User: A leucine on a helix of phosphinothricin acetyltransferase from Aeromonadales lies against all three CDR loops of my nanobody. What surrounds it?

The target: MIRKATLDDVASINKIYNHEVINTTVTFDTQPRDESAGIKWFLAHNDSNHPIFVAVIEDLVVGYCSLSPYRFLDAYAQTVEISLYVHKDFRKQGIGRELCRYVLDYAKNRDDIHNIIAVITTDNDKSINLFKSFDFEDGGTIPQTGKKFGKLLSITNLYKII

The starting binder: EVQLVESGGGQVETGGSLRLSCQASGSFDLIEVMAWFRQRPGKEREFVATIRKKDNEETYGSSVKGRFTISRDNAKSTVYLQMNSLKPEDTAVYYCYALTDKDDSWGQGTQVTVSS

This is the structural model for those sequences.
């Protein structure tokens, strides 16, 4: 089941996100979110153009997908950044695809979202291929933009105009 | 830029009540979310309550739900936290927090002490 996130979901969302922060390069964040940071992240979203959706199996949050502000100048107001995370133990069950489809359908039915951008670590082929399967276009690779685990890392930008 | 000033803290006995105020100065109309956080002795800062401008949606942390009420007075540019049935565990510094579409701000904090 996919539904809008509530404040009660933040602890579960943090666990999913923090696993990736600690163990992978899929986010360039290097410090796990504590409770306060997770709540602030949630409060920066809304029920309109910056939603958070969760996938739930038997009362367990197993993934989430969010739309966040791309940049904070008013000229960017119609551009959002999509983020998609699935609990490590629930991958390969189509959850990521269902979340992505759900959020893209939500965005398409709004009049205040025009461009959806995914910023992905370049070596994350599964995520890149997933977004490309939803007709995201290649927006370019920028090399050596981040550093994590002592390694220089690149980002690949994908975008979808709706 | 929003400036926040908390007031109303103090000492109260278990079972008592206090009302905290957070007055915002500057661009109050730009604030999308106002919230209360607290920091108990030796603990990390934790969420207490929030209210959204758009629909006045209120949300509470589980430890205070049913005992605390957040409210807003737009004419006074002020957010309140009514704290009832206070417990020693509610002893903390309480911080007001405001989020606009561009930045966030914290107040300086106000001490609440609940005695046995």
């Amino acid at each position: 089941m996919i539904r809008k996130a509530t404040l009660d979901d933040v602890a579960s969302i943090n666990k999913i996100y923090n696993h990736e922060v600690i163990n992978t390069t899929v986010t360039f964040d290097t410090q796990p979110r504590d409770e306060s940071a997770g709540i602030k992240w949630f409060l920066a979203h809304n029920d309109s153009n910056h939603p958070i959706f969760v996938a739930v199996i038997e009362d367990l949050v197993v993934g989430y997908c969010s739309l966040s502000p791309y940049r904070f100048l008013d000229a960017y107001a119609q551009t959002v950044e999509i983020s998609l995370y699935v609990h490590k133990d629930f991958r390969k069950q189509g959850i990521g695809r269902e979340l992505c489809r759900y959020v893209l359908d939500y965005a398409k039915n709004r009049d205040d979202i025009h461009n959806i951008i995914a910023v992905i670590t370049t070596d994350n082929d599964k995520s890149i291929n997933l977004f490309k399967s939803f007709d995201f276009e290649d927006g370019g690779t920028i090399p050596q933009t981040g550093k994590k685990f002592g390694k220089l890392l690149s980002i690949t930008n994908l975008y979808k105009i709706i | 830029e929003v400036q926040l000033v908390e007031s109303g803290g103090g000492q109260v006995e278990t079972g008592g009540s206090l009302r905290l105020s957070c007055q915002a100065s500057g661009s109050f109309d730009l604030i999308e979310v106002m919230a209360w956080f607290r920091q108990r002795p030796g603990k990390e800062r934790e969420f207490v309550a929030t209210i959204r401008k758009k629909d006045n949606e209120e949300t509470y942390g589980s430890s205070v739900k049913g005992r605390f009420t957040i409210s807003r007075d737009n004419a006074k540019s002020t957010v309140y936290l009514q704290m009832n049935s206070l417990k020693p565990e509610d002893t903390a510094v309480y911080y007001c927090y405001a989020l606009t579409d561009k930045d966030d701000s914290w107040g300086q904090g106000t001490q609440v002490t609940v005695s046995s």

Advisor: That is target L43, met by binder V33, T50 and L99, with numbering sequential along each chain instead of following an antibody scheme. Binder Y97 and W106 rest against target K40, which forms a salt bridge with binder D104. Binder F37, F47 and T59 together cover target S36, I39 and L7. Binder R52 hydrogen-bonds to the backbone of target H45, and binder K102 pairs with target D74. Every structure and effect here is computed, from a model's assessment of the interface, and none is measured.

User: For the first step, T59→E, L99→V and D104→N: good idea or bad idea for binding?

Advisor: Bad idea; predicted binding drops sharply. Originally, CDR2's T59 touches target L7, while in CDR3, L99 covers target L43 and A44 and D104 pairs with target K40. The variant has no reliable pose. Lost packing and charge may both matter, but no replacement can be singled out.

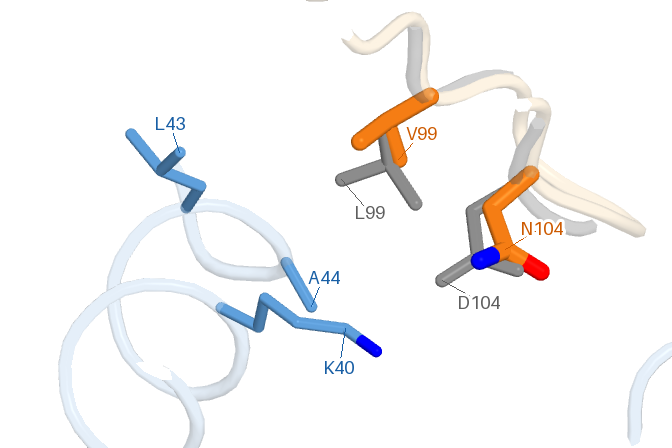
L99→V and D104→N are laid onto the earlier pose, with old side chains gray, new ones orange and target K40, L43 and A44 blue. Here and below, any dashes link polar atoms that lie close in one sampled model; the text follows the consensus of the predictions, so the two can differ.

User: Before I order T50→Y, K54→T and Y97→D, do they hurt binding?

Advisor: Yes, predicted binding suffers badly. Binder T50 and Y97 normally sit against target L43 and K40 respectively, while K54 has no steady partner. The model cannot place this variant with confidence, perhaps because of crowding at 50 or the missing ring at 97.

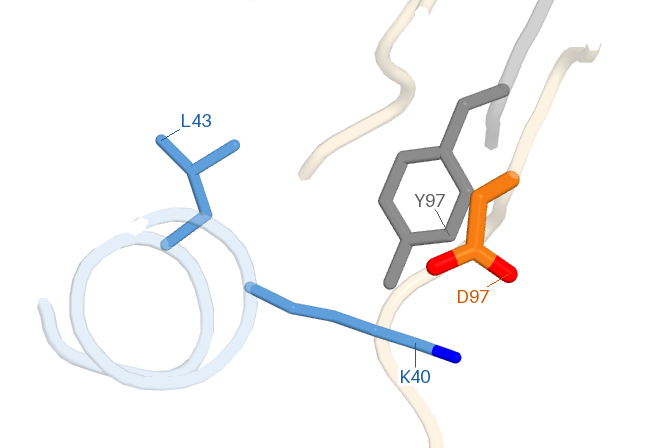
Y97→D is shown with target K40 and L43.

User: How would binding shift if the binder took on E57→K?

Advisor: It is predicted to weaken greatly. E57 in CDR2 lies near target D47, another negative charge, so reversing it looks attractive on paper. Yet no dependable pose emerges, and the contacts do not explain why.

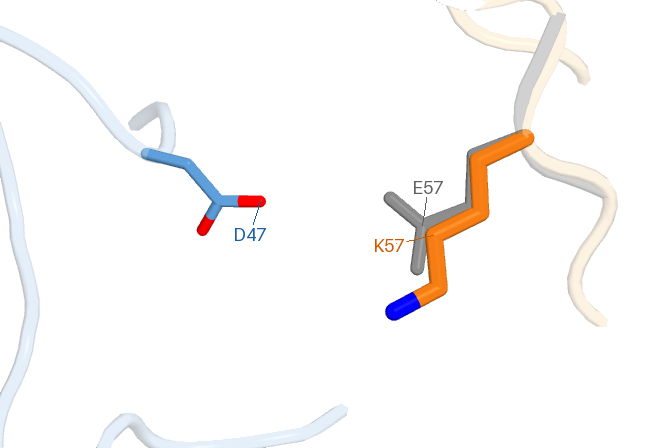
E57→K is laid onto the earlier pose beside target D47.

User: Is binding lower or higher after T59→R alone?

Advisor: Lower, by prediction. The threonine rests on target L7, whereas arginine leaves the binder's placement uncertain. A long, charged side chain probably suits that hydrophobic neighbor poorly.

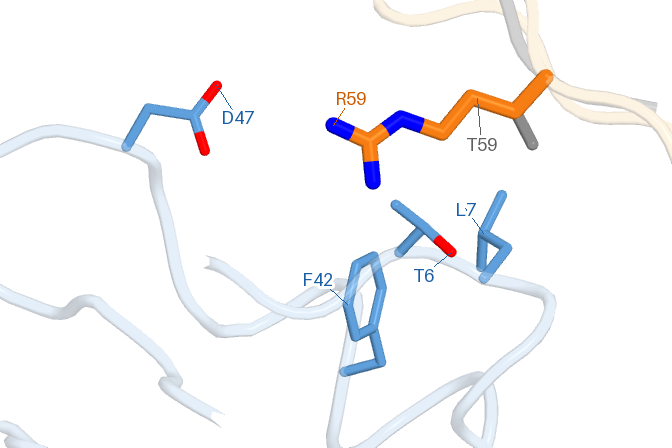
T59→R appears among target T6, L7, F42 and D47.

User: Is A35→T a good idea or a bad one?

Advisor: A bad one; modelled binding falls steeply. A35 in CDR1 only grazes target L43, and the threonine variant finds no convincing pose. There may be too little room here for a branched, polar side chain.

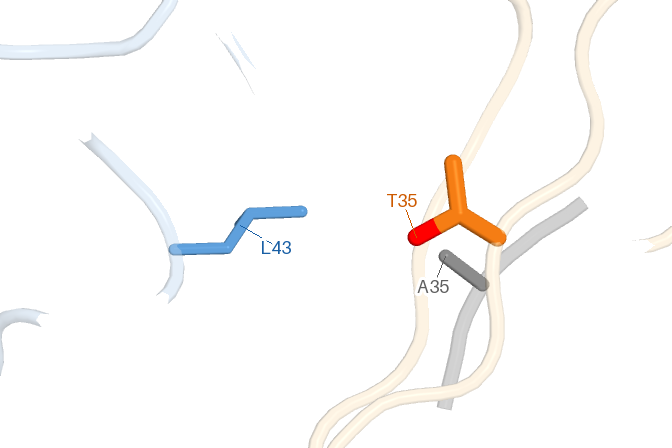
A35→T is shown near target L43.

User: Before Y97→V goes on the order sheet, does it hurt binding?

Advisor: Yes, predicted binding suffers greatly. The tyrosine in CDR3 lies against target K40, and with valine the complex is no longer confidently modelled. An aromatic ring can cover lysine's hydrocarbon stem, which valine is probably too short to do.

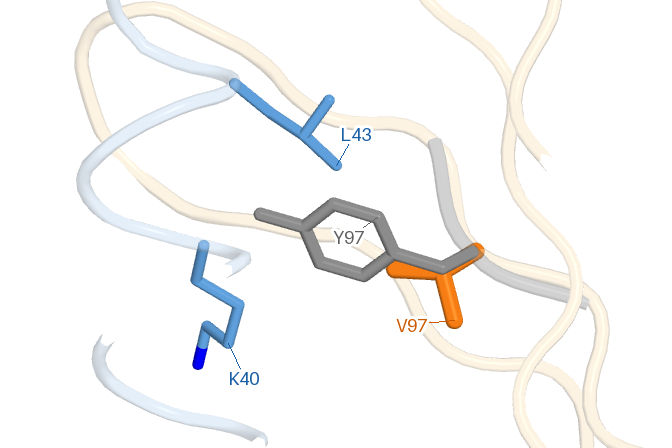
Y97→V is overlaid on the earlier pose with target K40 and L43.

User: How would binding shift with Y97→E instead?

Advisor: It is expected to weaken severely, again without a trustworthy pose. Glutamate could in principle pair with target K40, but opposite charge seems no substitute for the ring's packing. The starting binder remains the best design so far.

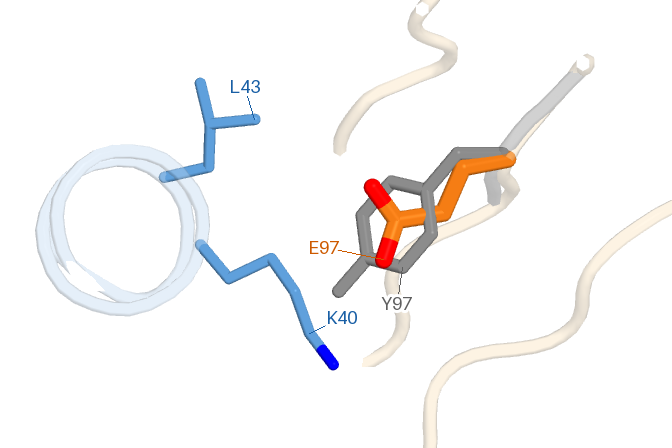
Y97→E is set onto the earlier pose with target K40 and L43.

User: Is binding lower or higher after Y97→W?

Advisor: Much higher, the model predicts, making this the best design so far. Tryptophan keeps the contact with target K40 and also reaches L43. Elsewhere, binder R52 gains a hydrogen bond to the backbone of L43, while binder L99 stops packing against that leucine. Given the valine and glutamate results, a broad aromatic surface appears to be what counts. W97 carries forward.

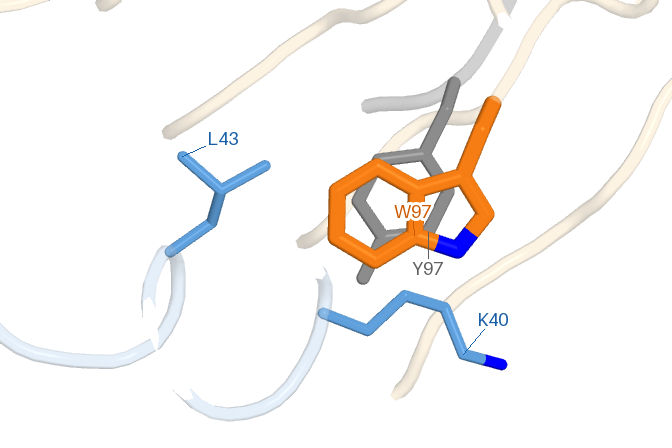
Y97→W is shown with target K40 and L43.

User: V33→I, L99→I and D101→S together: good idea or bad?

Advisor: Bad; computed binding drops a long way. Beforehand, binder V33 meets target L43, L99 meets target A44, and D101 sits near the like charge of target D74. Afterwards the pose is unreliable. The isoleucines may fit poorly despite being conservative replacements, but this step cannot separate the three.

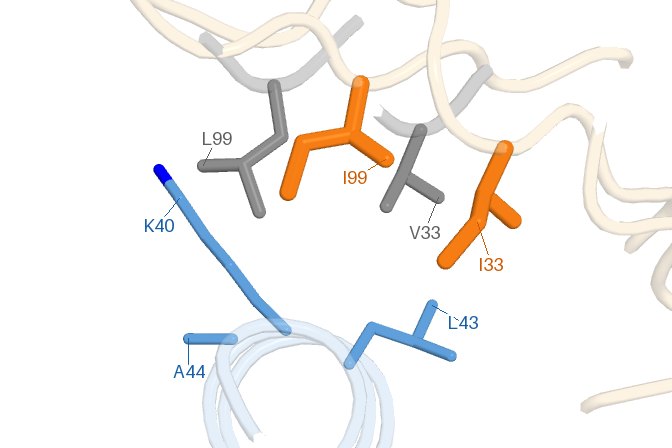
L99→I and V33→I appear with target K40, L43 and A44.

User: Before I order D101→K, tell me: does it hurt binding?

Advisor: No, it is predicted to help. The aspartate in CDR3 puts a negative charge close to target D74, whereas lysine forms a salt bridge with it. Turning repulsion into attraction is the likely reason for the gain. K101 joins W97 in the best design so far.

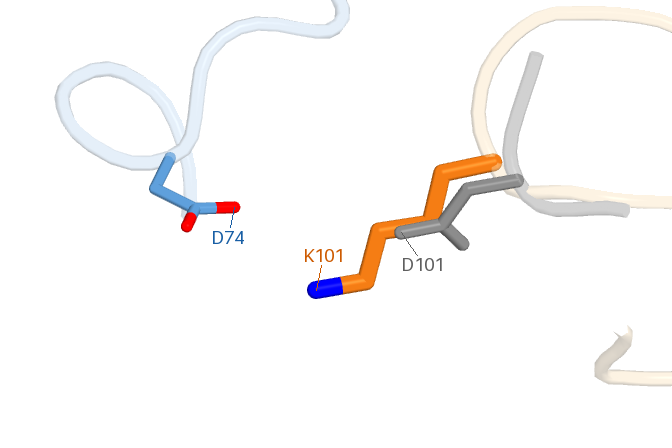
D101→K is shown beside target D74.

User: How would binding shift with T59→I, K101→L and D104→N?

Advisor: It would weaken greatly, according to the prediction. Binder I59 still rests on target L7, but two salt bridges vanish: L101 merely brushes target F72 and D74, and N104 hardly reaches target K40. Binder F37 also loses target S36. New contacts, binder F47 against target L43 and a hydrogen bond from binder K54 to target S48, do not compensate. The lost charge pairs are plausible causes, though neither is isolated here.

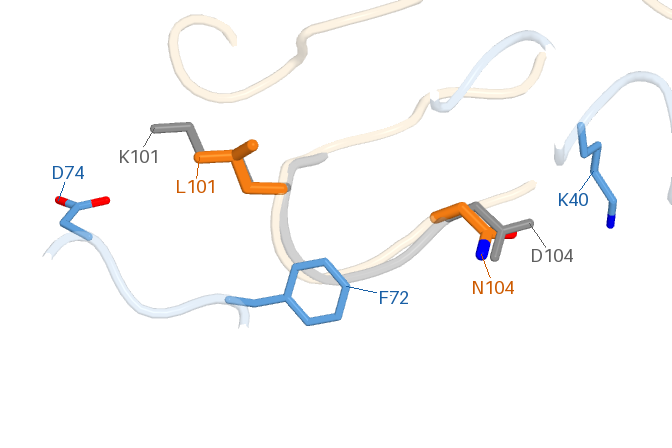
K101→L and D104→N appear with target K40, F72 and D74.

User: Is binding lower or higher after R52→K, L99→E and K102→H?

Advisor: Far lower in the prediction, with no settled pose. In the best design so far, R52 hydrogen-bonds to the backbone of target L43 and H45, L99 covers target A44, and K102 only skims target F72. Lysine may fail to reproduce arginine's bonds, or glutamate may be costly against alanine, but their shares are unknown.

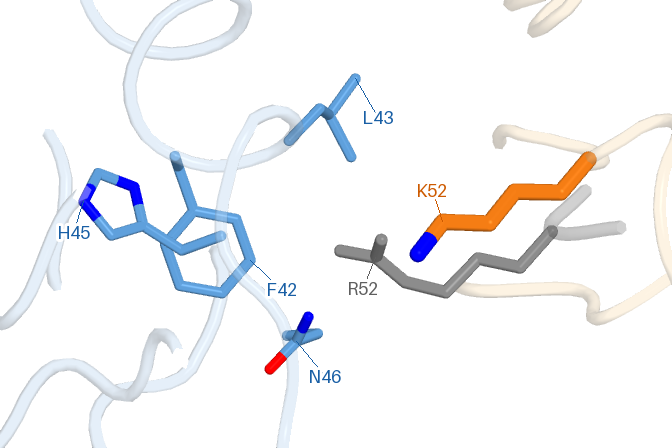
R52→K is shown with target F42, L43, H45 and N46.

User: K54→E: good idea or bad idea?

Advisor: Neither, really. Predicted binding holds steady. K54 in CDR2 has just a glancing contact with target S48, and glutamate has no steady one, so the charge here seems to matter little. The replacement is not kept.

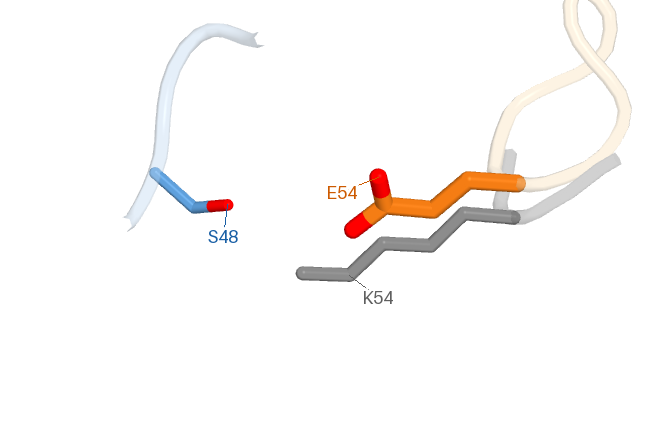
K54→E is shown with target S48.

User: Before I add T100→L to the order, does it hurt binding?

Advisor: No, it is essentially neutral in the model. Although position 100 is in CDR3, neither side chain makes steady contact with the target, so the added hydrophobic surface presumably has nothing to cover. T100 stays.

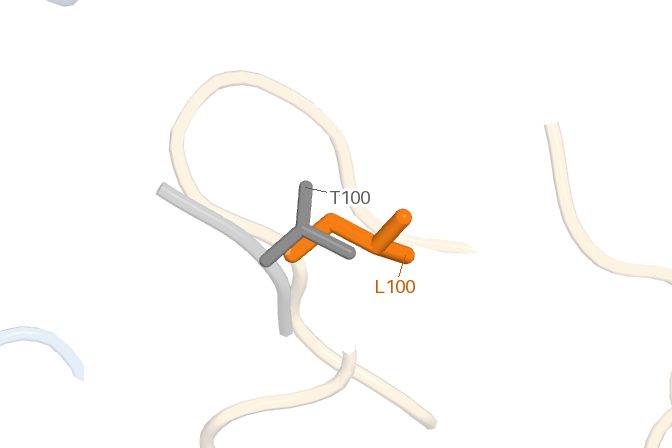
T100→L is shown with no target residue close enough to draw.

User: How would binding shift if the binder took on V33→L, T59→V and W97→H?

Advisor: It is expected to weaken sharply. Before the change, V33 lightly touches target L43, T59 meets target L7, and W97 spans target K40 and L43. The variant cannot be placed reliably. Histidine's smaller, more polar ring is a reasonable suspect, but the other replacements may contribute.

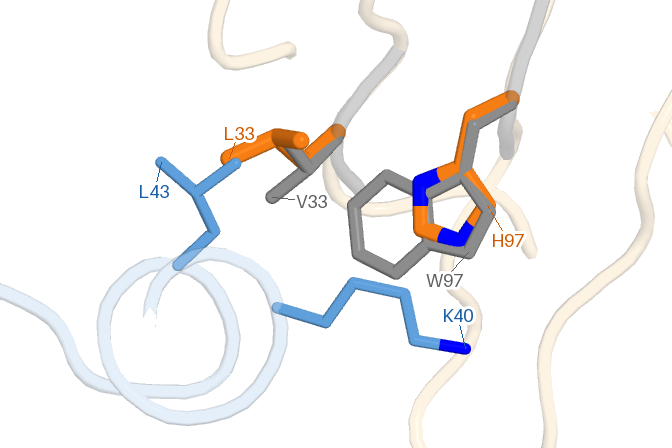
W97→H and V33→L are laid onto the earlier pose with target K40 and L43.

User: Is binding lower or higher after M34→S, E58→I and T59→M?

Advisor: Higher, by prediction, and all three enter the best design so far. Binder positions 34 in CDR1 and 58 in CDR2 have no steady target contact before or after. M59 keeps threonine's contact with target L7 and extends to F42. A flexible, nonpolar chain plausibly suits that patch where charged arginine does not, although indirect effects from the other two replacements remain possible.

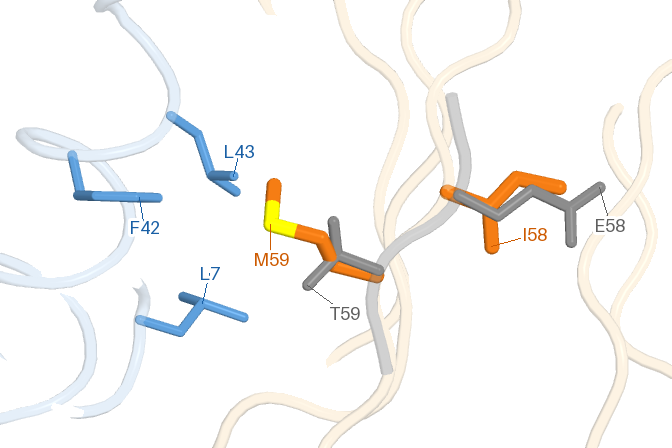
T59→M and E58→I appear with target L7, F42 and L43.

User: Is R52→W a good or bad idea for binding?

Advisor: A bad idea; predicted affinity falls heavily. Arginine in CDR2 hydrogen-bonds to the backbone of target L43 and H45 and leans on N46. Tryptophan keeps the L43 bond and packs against that residue, but gives up H45 and N46. Binder E44 also ceases to sit near the like charge of target D34, which is not enough to offset the loss. Arginine's reach and multiple hydrogen-bond donors seem hard to replace.

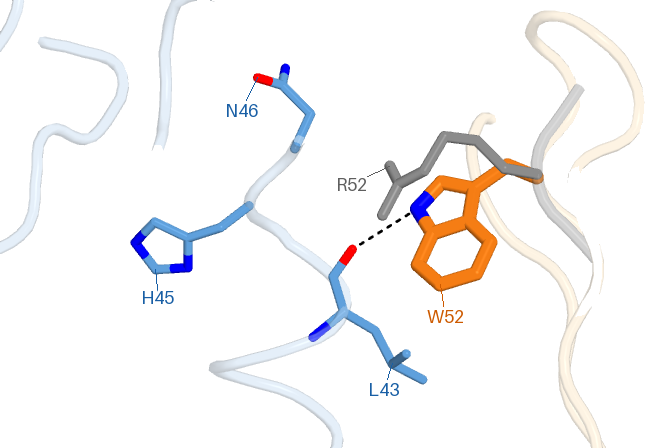
R52→W is shown with target L43, H45 and N46.

User: Before I order K54→E on this newer background, does it hurt binding?

Advisor: No, the prediction is again essentially neutral. Lysine's faint contact with target S48 disappears and glutamate gains no steady partner, consistent with a position at the rim of the interface. K54 is retained.

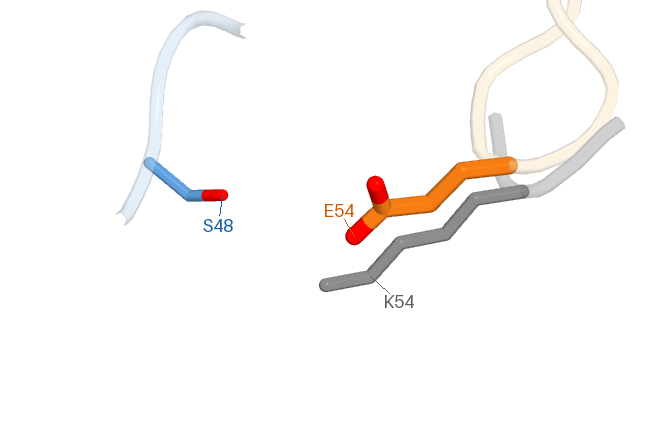
K54→E appears with target S48.

User: Which design comes out best overall?

Advisor: The one carrying M34→S, E58→I, T59→M, Y97→W and D101→K. It is predicted to bind far better than the start, with a confidently modelled interface.

Its sequence: EVQLVESGGGQVETGGSLRLSCQASGSFDLIEVSAWFRQRPGKEREFVATIRKKDNEIMYGSSVKGRFTISRDNAKSTVYLQMNSLKPEDTAVYYCWALTKKDDSWGQGTQVTVSS

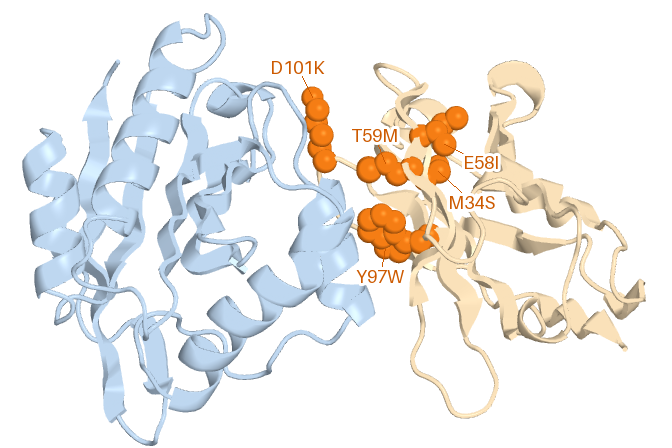
The whole final complex shows the target in pale blue and the binder in pale orange, with side chains that differ from the start as orange spheres.

User: What does this target want from a binder?

Advisor: The predictions favor aromatic and nonpolar cover for the target helix bearing I39, K40, L43 and A44. Tryptophan at binder 97 has the clearest support, spanning K40 and L43. Binder V33, T50 and L99 and the framework rings F37, F47 and W106 complete that cover, though none is varied alone. Methionine at binder 59 appears to suit target L7 and F42, with the caveat that it arrives alongside two other replacements.

Around this core, the predictions favor arginine at binder 52 for the target backbone and lysine at 101 for target D74. Aspartate at binder 104 is probably worth keeping for target K40.

They disfavor small or acidic side chains at binder 97, threonine at 35, arginine at 59 and tryptophan at 52. Charge reversals need judging individually: near a target aspartate, lysine improves predicted binding at 101 but greatly weakens it at 57. The replacements tried alone at 54 and 100, which scarcely engage the target, bring no predicted gain.